The binder covers a proline-rich stretch near the N terminus of 1,4-dihydroxy-2-naphthoyl-CoA hydrolase from Ectothiorhodospira mobilis, a neighboring patch of helix and strand, and the C-terminal tail. All structures and binding outcomes here are computed, not measured.

Target sequence: MSAPWQRPIPPQGLDHLIPGTLMEALGIRILGVEGDTLSGTLPVDRRTRQPFGLLHGGASVALAETLGSLAAWLACPEGCVPAGLEINASHLRAVSEGTVTGHARPVRLGRRHQVWTVEIMDEAGRAVCTCRLTVAIQPQRD

Starting nanobody: DVQLQASGGGSVQAGGSLRLSCVASQNLYNMFDEGWYRQVPGSQRERVALITGDYVKYAGSVEGRFTISRDNAKNSIYLQMNNLKPEDSAVYYCRADGFREYWGQGTQVTVSS

Folding the sequences together gives this model.
Amino acid sequence: MSAPWQRPIPPQGLDHLIPGTLMEALGIRILGVEGDTLSGTLPVDRRTRQPFGLLHGGASVALAETLGSLAAWLACPEGCVPAGLEINASHLRAVSEGTVTGHARPVRLGRRHQVWTVEIMDEAGRAVCTCRLTVAIQPQRD
Amino acid sequence: DVQLQASGGGSVQAGGSLRLSCVASQNLYNMFDEGWYRQVPGSQRERVALITGDYVKYAGSVEGRFTISRDNAKNSIYLQMNNLKPEDSAVYYCRADGFREYWGQGTQVTVSS
């Protein structure tokens, strides 16, 4: 699939979006785009661990939601906005330290709906979480 | 809800300068980008300048003559327009884009030869 982006994307990435948000609270970073893929990172530390020392599954989903929703918005035609409908996640591997990386890729960029996958991997490239996000595309007329 | 108020337009002779201002009703520090656009009657609105974080981009026709800047403390973006030409005459609109896009009401710039 060719690059789907409908907006100019700065070469230095998109970290200017982080202050004052859940992304800041969890240490999420937006790495930027390459081809049809938007990528970002999530640390595995005191901000993101569940009670028994592993990366919280919800933190993985927060990364996936962040990347998928931002990708959907970047791919959204001018004059339209995405509205999230559903995200699902399957947790495939426990992680206790380091950083995980998410990659959001388009599955279907329709006129009224978009579907994105977000694959989250550990530092060795092993699958940690696989997610699918579905969004509705609506005109911004309000 | 963000509202943008554009100002600073006016009439100048060719070679002159103007500084446009756009004040937002709320802070802009989490918008994806902000910019200035212009429109001549009968034509599509076109982007003149864009700022995304610290990254700026200009239309080729104004590069070297126009400068976009942001002052987050004042919830404002600016367009400094130097060495103005008659073909720069247009209504200039500021824009802030995030989850939703917001437009100012426009300010007229008229450059006489």
């Amino acid at each position: 699939m060719s690059a789907p982006w409908q907006r100019p994307i700065p070469p230095q990435g998109l970290d200017h979006l982080i202050p004052g948000t859940l992304m800041e609270a969890l240490g999420i970073r937006i790495l930027g785009v390459e081809g049809d893929t938007l990528s970002g990172t999530l640390p595995v530390d005191r901000r993101t661990r569940q009670p028994f020392g592993l990366l919280h599954g919800g933190a993985s989903v927060a990364l996936a939601e962040t990347l998928g929703s931002l990708a959907a918005w970047l791919a959204c035609p001018e004059g339209c906005v995405p509205a999230g409908l559903e995200i699902n996640a399957s947790h495939l591997r426990a992680v206790s330290e380091g950083t995980v990386t998410g990659h959001a890729r388009p599955v279907r960029l329709g006129r009224r709906h978009q579907v994105w996958t977000v694959e989250i991997m550990d530092e060795a490239g092993r699958a940690v979480c696989t997610c699918r996000l579905t969004v509705a595309i609506q005109p911004q007329r309000d | 809800d963000v509202q943008l108020q554009a100002s600073g337009g006016g009439s100048v002779q060719a070679g002159g300068s103007l500084r446009l201002s756009c004040v937002a009703s709320q802070n802009l520090y989490n918008m994806f980008d902000e910019g200035w656009y212009r429109q001549v009657p009968g034509s599509q609105r076109e982007r003149v300048a864009l700022i995304t974080g610290d990254y700026v981009k200009y239309a080729g026709s104004v590069e070297g003559r126009f400068t976009i800047s942001r002052d987050n403390a004042k919830n404002s973006i600016y367009l400094q327009m130097n060495n103005l030409k008659p073909e720069d005459s247009a209504v200039y609109y500021c824009r802030a884009d995030g989850f939703r896009e917001y437009w100012g009401q426009g300010t007229q710039v008229t450059v006489s030869s």

Numbering is sequential along each chain rather than following an antibody scheme. Every edit is in the nanobody, and each variant is compared with the parent sequence, the best design up to that point.

## Variant 1: Phe32Tyr/Val56Ile

Phe32 in CDR1 sits against target Arg7, Leu14, Trp73 and Leu74, while Val56 in CDR2 makes no consistent contact. The predicted call: binding is down. No reliable pose emerges, so the contacts cannot say which edit is responsible.

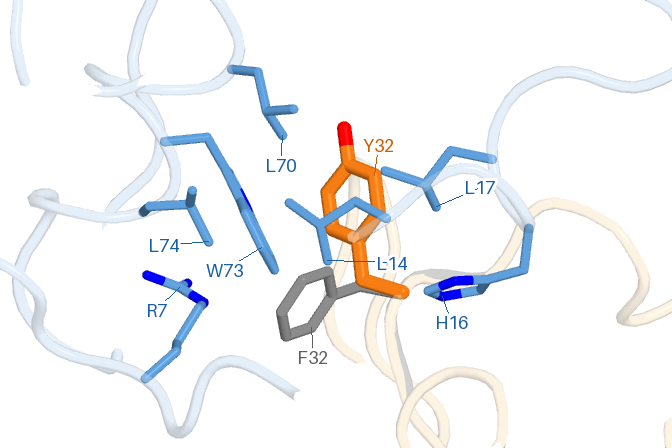
Phe32Tyr overlaid on the parent's pose near target Leu14, Trp73 and Leu74, with the old side chain gray, the new one orange and the target blue. These views use one predicted model apiece and draw its polar contacts as dashes; the text follows the consensus of the predictions, so the two can differ.

## Variant 2: Leu50Phe/Arg95Pro/Phe99Gly

Leu50 in CDR2 touches target Pro8. In CDR3, Arg95 grazes target Glu78 and Phe99 covers Val81 and Pro82. With these edits installed, the binder is predicted to be inferior. Its placement is uncertain, but glycine removes a hydrophobic ring and proline may distort the base of CDR3.

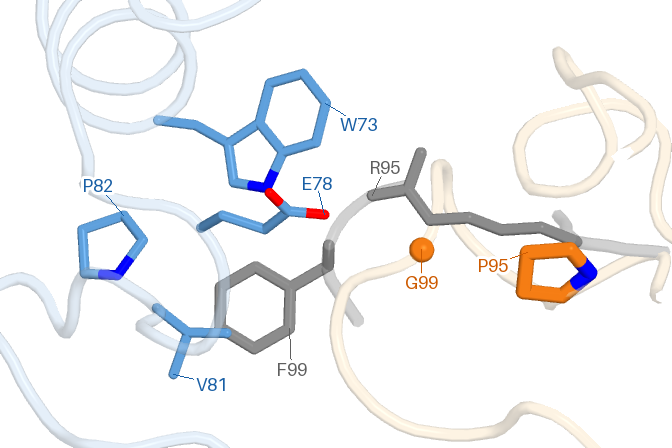
Phe99Gly/Arg95Pro overlaid on the parent's pose beside target Glu78, Val81 and Pro82.

## Variant 3: Gly53Ser/Asp97Ile/Phe99Gly

Gly53 brushes target His16, Asp97 forms a salt bridge with Arg7, and Phe99 lies on Val81 and Pro82. Judged against the parent sequence, these edits diminish predicted binding. There is no dependable pose; losing both a charge pair and the ring is a plausible cause.

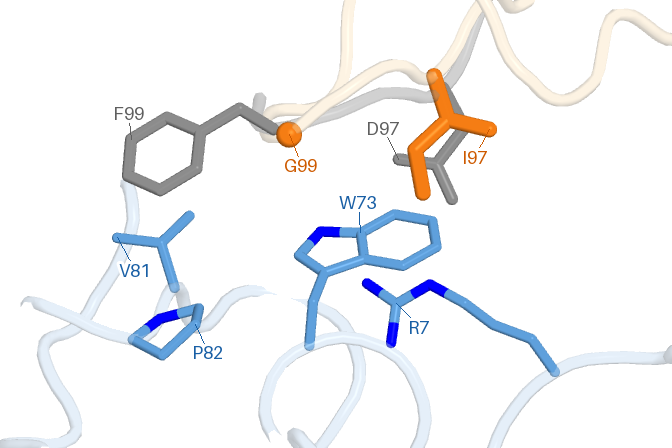
Phe99Gly/Asp97Ile overlaid on the parent's pose near target Arg7, Val81 and Pro82.

## Variant 4: Leu50Tyr/Tyr55Ser/Phe99Leu

Leu50 meets target Pro8, Tyr55 rests on Pro10 and Pro11, and Phe99 meets Val81 and Pro82. The computed call is that binding is down. The complex is poorly defined, perhaps because proline-rich surfaces suit aromatic partners and two are removed.

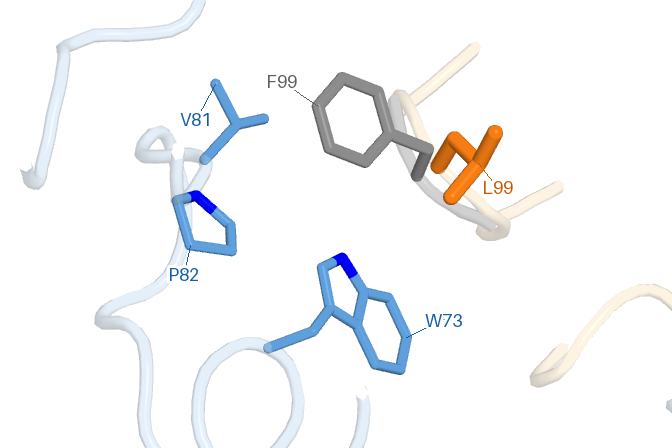
Phe99Leu overlaid on the parent's pose by target Trp73, Val81 and Pro82.

## Variant 5: Thr52Ile/Tyr55Trp/Arg100Trp

Thr52 touches target Pro10, Tyr55 covers Pro10 and Pro11, and Arg100 leans on Gln140. With all three edits in, the binder is expected to be superior, and it becomes the parent sequence.

Ile52 adds target Pro8, Trp55 spreads over Pro8, Pro10, Pro11 and Gln12, and Trp100 moves to Arg141. Broader nonpolar coverage of the prolines probably helps, though no edit is isolated.

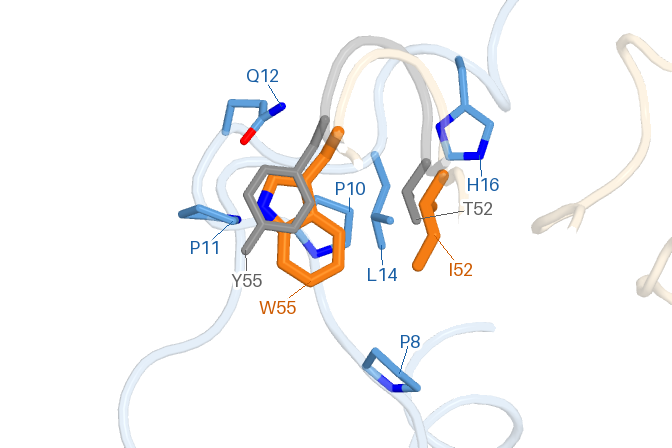
Tyr55Trp/Thr52Ile against target Pro8, Pro10, Pro11 and Gln12.

## Variant 6: Ile52Trp/Phe99Tyr/Trp100His

Ile52 contacts target Pro8 and Pro10, Phe99 now only skims Val81, Pro82 and Gln140, and Trp100 lies against Arg141. Relative to the parent, predicted binding is greatly diminished. No trustworthy pose results; tryptophan may be too bulky at 52.

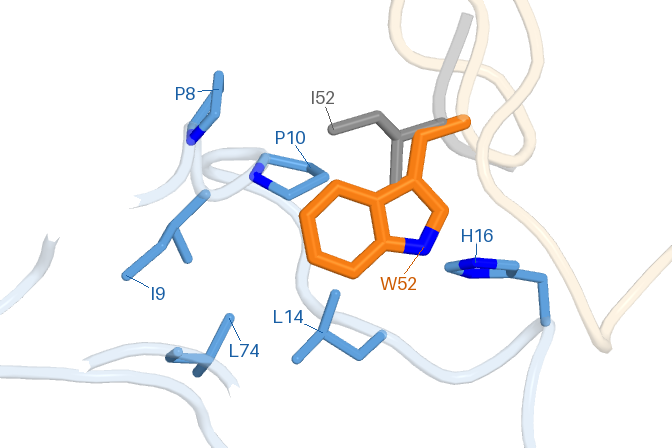
Ile52Trp overlaid on the parent's pose near target Pro8, Pro10 and Leu14.

## Variant 7: Asp33Ser/Gly53Arg/Asp97His

Asp33 and Gly53 lightly touch target Trp73 and His16, respectively, while Asp97 pairs with Arg7 and hydrogen-bonds to Gln140. The prediction: binding is sharply down. Docking is uncertain, but removing two acids and adding an arginine may suit the surface around target Arg7 poorly.

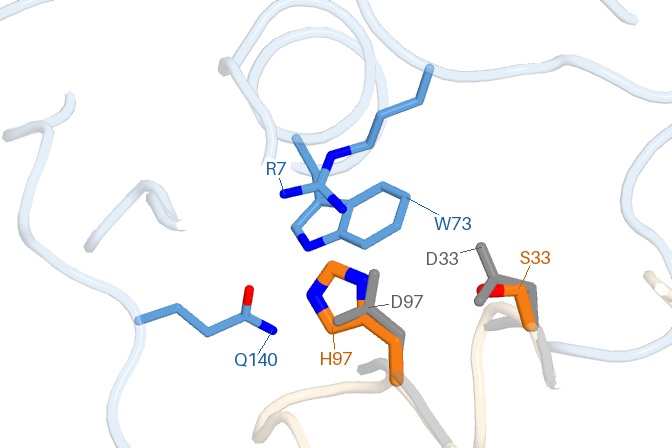
Asp97His/Asp33Ser overlaid on the parent's pose beside target Arg7, Trp73 and Gln140.

## Variant 8: Asn30Arg/Asp97Gly/Glu101Asp

Asn30 grazes target Pro19, Asp97 engages Arg7 and Gln140, and Glu101 rests against Gln140. So edited, the binder is predicted to be about equivalent, and the parent stays.

Arg30 hydrogen-bonds to the backbone of target Pro19 and Gly20, Asp101 makes a backbone hydrogen bond to Gln140, and Gly97 loses steady contact. Either the gains offset the lost salt bridge, or that bridge contributes little.

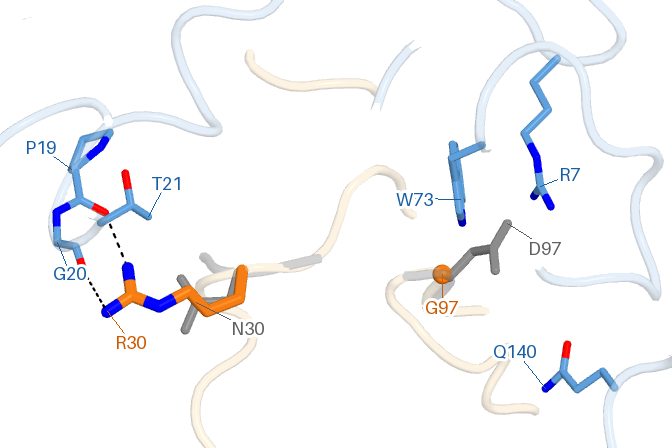
Asn30Arg/Asp97Gly with target Arg7, Pro19, Gly20 and Gln140.

## Variant 9: Phe99Trp/Trp100Met/Glu101Ser

Phe99 has only a light hold on target Val81, Pro82 and Gln140, Trp100 touches Arg141, and Glu101 touches Gln140. Against the parent sequence, these edits greatly improve predicted binding and are carried forward.

Trp99 settles onto target Val81, Pro82 and Ala83, Met100 lies along Arg141 and Asp142, and Ser101 forms a backbone-to-backbone hydrogen bond with Arg141. The larger ring likely fills the hydrophobic patch while its neighbors fit the tail better, so credit is shared.

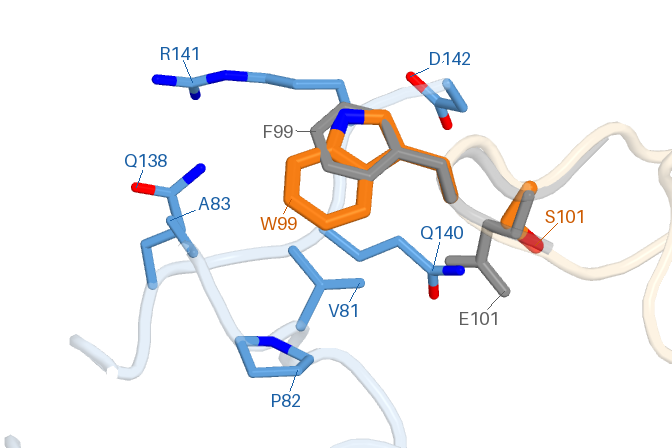
Phe99Trp/Glu101Ser near target Val81, Pro82, Ala83, Gln140 and Arg141.

## Variant 10: Lys57Gln/Met100Arg

Lys57 in CDR2 touches target Pro8, and Met100 contacts Arg141 and Asp142. The modelled call: binding is essentially flat, so neither edit is kept. Gln57 still meets Pro8. Arg100 hydrogen-bonds to the backbone of Asp142 but brings positive charge close to Arg141, effects that may cancel.

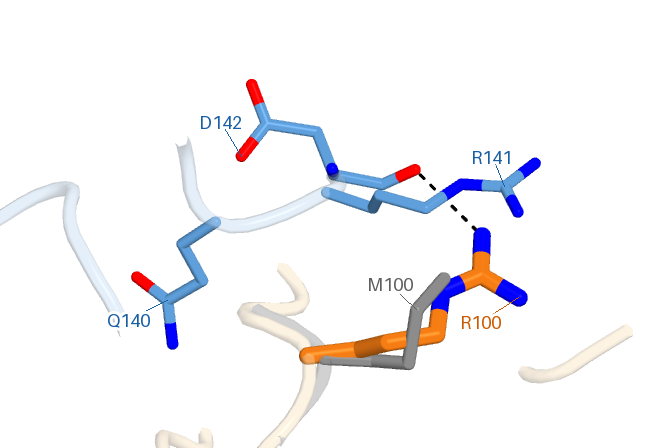
Met100Arg beside target Gln140, Arg141 and Asp142.

## Variant 11: Phe32Trp/Gly53Tyr/Trp55Arg

Phe32 nestles among target Leu14, Leu17, Trp73 and Leu74, Gly53 brushes His16, and Trp55 covers the prolines and Gln12. With these edits, the binder is predicted to be far inferior. No convincing pose forms; crowding at 32 or 53 and losing the ring at 55 are all candidate causes.

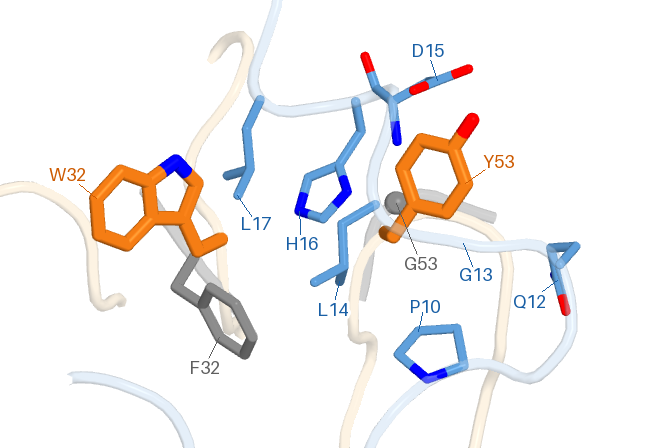
Phe32Trp/Gly53Tyr overlaid on the parent's pose near target Leu14, His16 and Leu17.

## Variant 12: Phe32Tyr/Lys57Leu

Phe32 occupies that same hydrophobic site, with a backbone hydrogen bond to target His16, and Lys57 rests on Pro8. Compared with the parent, the pair improves predicted binding, giving a new parent sequence.

Tyr32 keeps those contacts and adds a hydrogen bond to the backbone of target Pro8, while Leu57 offers Pro8 an uncharged partner. Ser101 loses its tail contacts, but Trp99 gains a backbone hydrogen bond to Gln140. Phe32Tyr also appeared in the weaker variant 1, so its value may depend on context, or its partner edits may explain the difference.

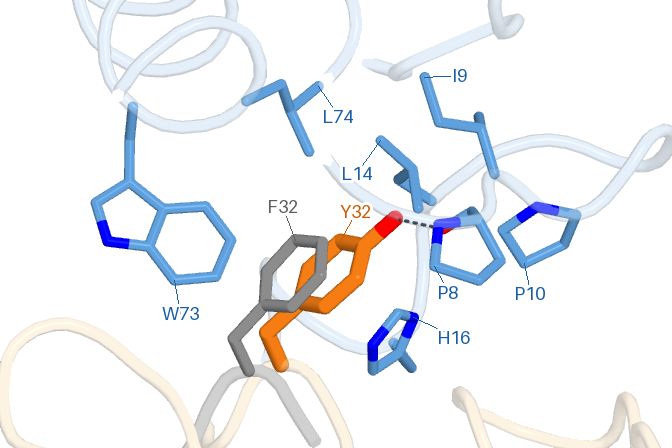
Phe32Tyr among target Pro8, Leu14, His16, Trp73 and Leu74.

## Variant 13: Tyr32Phe/Arg95Thr/Gly98Thr

Tyr32 hydrogen-bonds to target Pro8, Arg95 forms a salt bridge with Glu78, and the Gly98 backbone bonds to Trp73. The computed call: binding is far down. The pose is unreliable, but the edits remove the hydroxyl and the charge pair, and may strain CDR3 at the glycine.

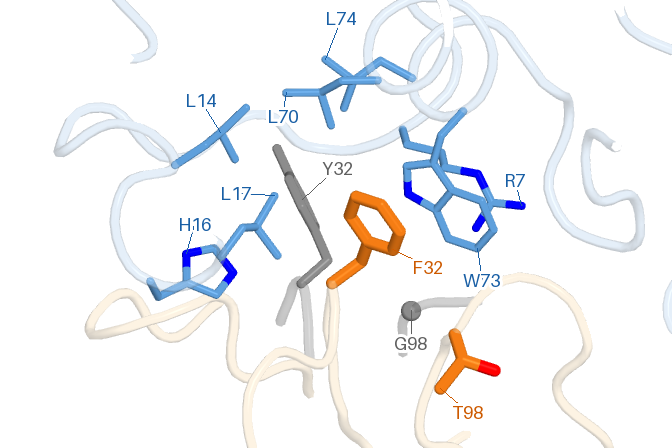
Tyr32Phe/Gly98Thr overlaid on the parent's pose near target Leu14, Trp73 and Leu74.

## Variant 14: Asn30Tyr/Leu50His/Gly98Asp

Asn30 hydrogen-bonds to the backbone of target Leu17 and Pro19, Leu50 touches Pro8, and Gly98 bonds to Trp73. With these installed, the binder is expected to be much inferior. Tyr30 merely rests on Pro19, His50 still meets Pro8, and Asp98 has no stable contact. The lost hydrogen bonds are a likely cost.

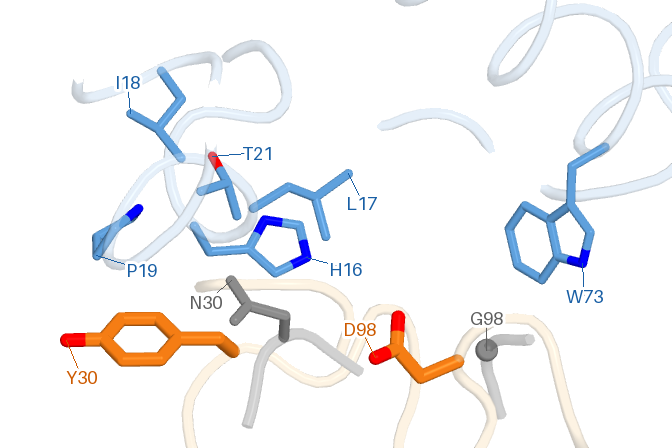
Asn30Tyr/Gly98Asp beside target Leu17, Pro19 and Trp73.

## Variant 15: Trp55Phe/Asp97Tyr/Gly98Ile

Trp55 spans target Pro8 through Gln12, Asp97 pairs with Arg7 while lying near the like-charged Glu78, and Gly98 bonds to Trp73. Measured against the parent sequence in the model, binding is diminished.

Phe55 no longer reaches target Pro8 or Ile9, and Ile98 only grazes Trp73. Tyr97 hydrogen-bonds to Arg7 and contacts Trp73 and Glu78, apparently without making up the loss.

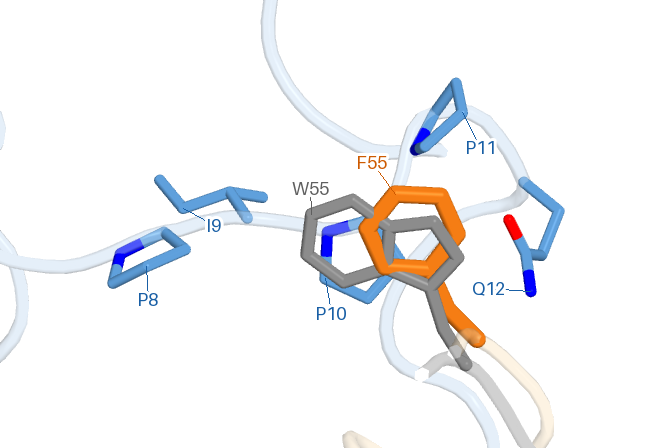
Trp55Phe along target Pro8 through Gln12.

## Variant 16: Tyr32Leu/Leu50Val/Ile52Phe

Tyr32 fills its hydrophobic site, Leu50 touches target Pro8, and Ile52 touches Pro8 and Pro10. The predicted call: binding is steeply down. Leu32 loses Leu14, Leu17 and the Pro8 hydrogen bond, and Val50 loses contact, while Phe52 retains both prolines. The shorter side chains probably leave gaps.

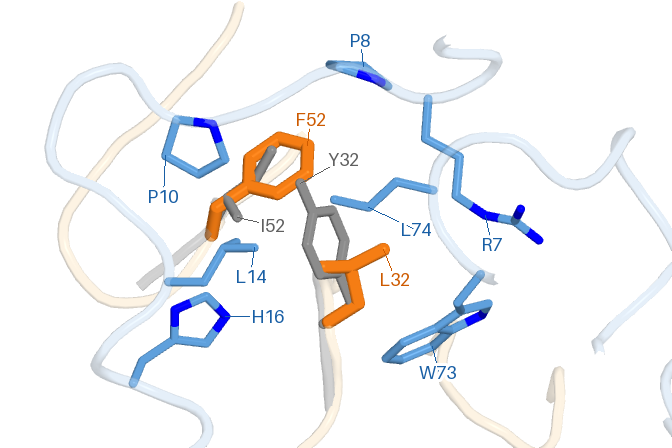
Tyr32Leu/Ile52Phe near target Pro8, Pro10, Leu14, Trp73 and Leu74.

## Variant 17: Tyr32Phe/Gly53Arg

Tyr32 bonds to the backbone of target Pro8, and Gly53 just reaches His16. Carrying both edits, the binder is predicted to be far inferior. Phe32 keeps the hydrophobic contacts but loses that bond, Arg53 lies against His16, and Ile52 shifts from Pro8 to His16. The missing hydroxyl, a displaced CDR2, or both could be responsible.

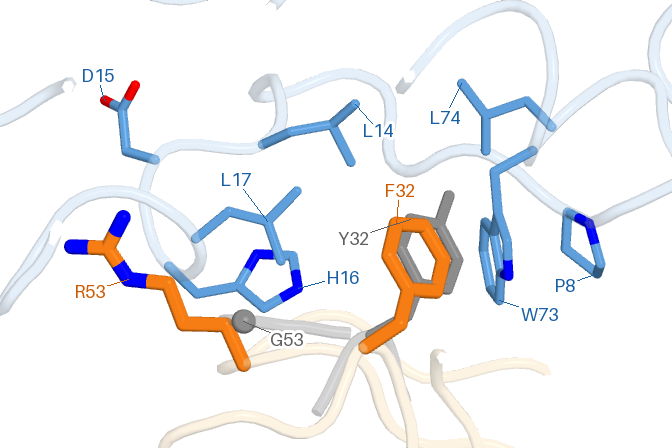
Tyr32Phe/Gly53Arg beside target Pro8, Leu14, His16 and Trp73.

## Variant 18: Tyr32Lys/Asp54Tyr/Asp97Glu

Tyr32 sits among the target's leucines and Trp73, Asp54 grazes Gln12, and Asp97 pairs with Arg7. Judged against the parent, these edits greatly diminish predicted binding. No credible pose appears; placing lysine's charge in a hydrophobic site is the likeliest problem.

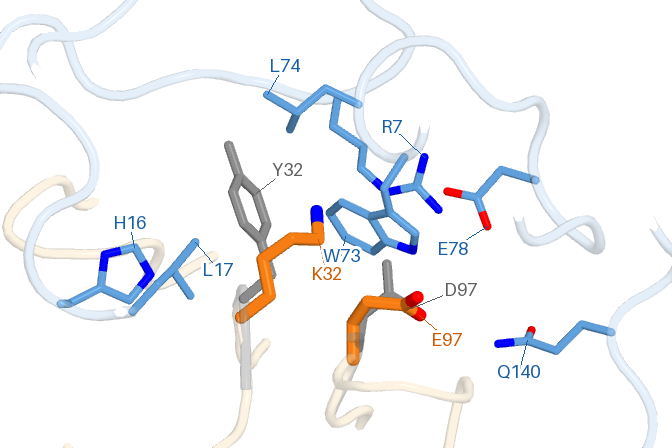
Tyr32Lys/Asp97Glu overlaid on the parent's pose near target Arg7, Leu17, Trp73 and Glu78.

## The resulting design

Variant 12 is the best overall, with a confidently modelled interface and far better predicted binding than the start. Its net edits are Phe32Tyr/Thr52Ile/Tyr55Trp/Lys57Leu/Phe99Trp/Arg100Met/Glu101Ser.

Final nanobody: DVQLQASGGGSVQAGGSLRLSCVASQNLYNMYDEGWYRQVPGSQRERVALIIGDWVLYAGSVEGRFTISRDNAKNSIYLQMNNLKPEDSAVYYCRADGWMSYWGQGTQVTVSS

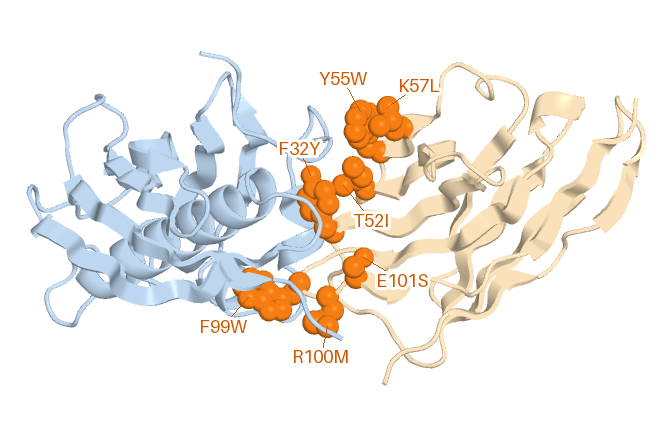
The final complex, with the target pale blue, the binder pale orange and side chains that differ from the start as orange spheres.

## What this target wants

The predictions favor three aromatic anchors on the binder: Tyr32 among target Leu14, Leu17, Trp73 and Leu74, with its hydroxyl reaching the Pro8 backbone; Trp55 across Pro8 through Gln12; and Trp99 on Trp73, Val81 and Pro82. Medium-sized aliphatic side chains at binder positions 50, 52 and 57 complete the cover over the prolines.

Around these, the favored design has Asn30 bonding to the target backbone, Arg95 paired with target Glu78, and Asp97 paired with Arg7, although that last bridge can be traded away. Position 100, facing the target's tail, appears more permissive, accepting methionine or arginine.

The predictions argue against shrinking the anchors or giving them a charge, putting rings at 50 or 52, and replacing Gly53 or Gly98. Since every variant combines edits, these preferences are patterns across designs rather than isolated effects.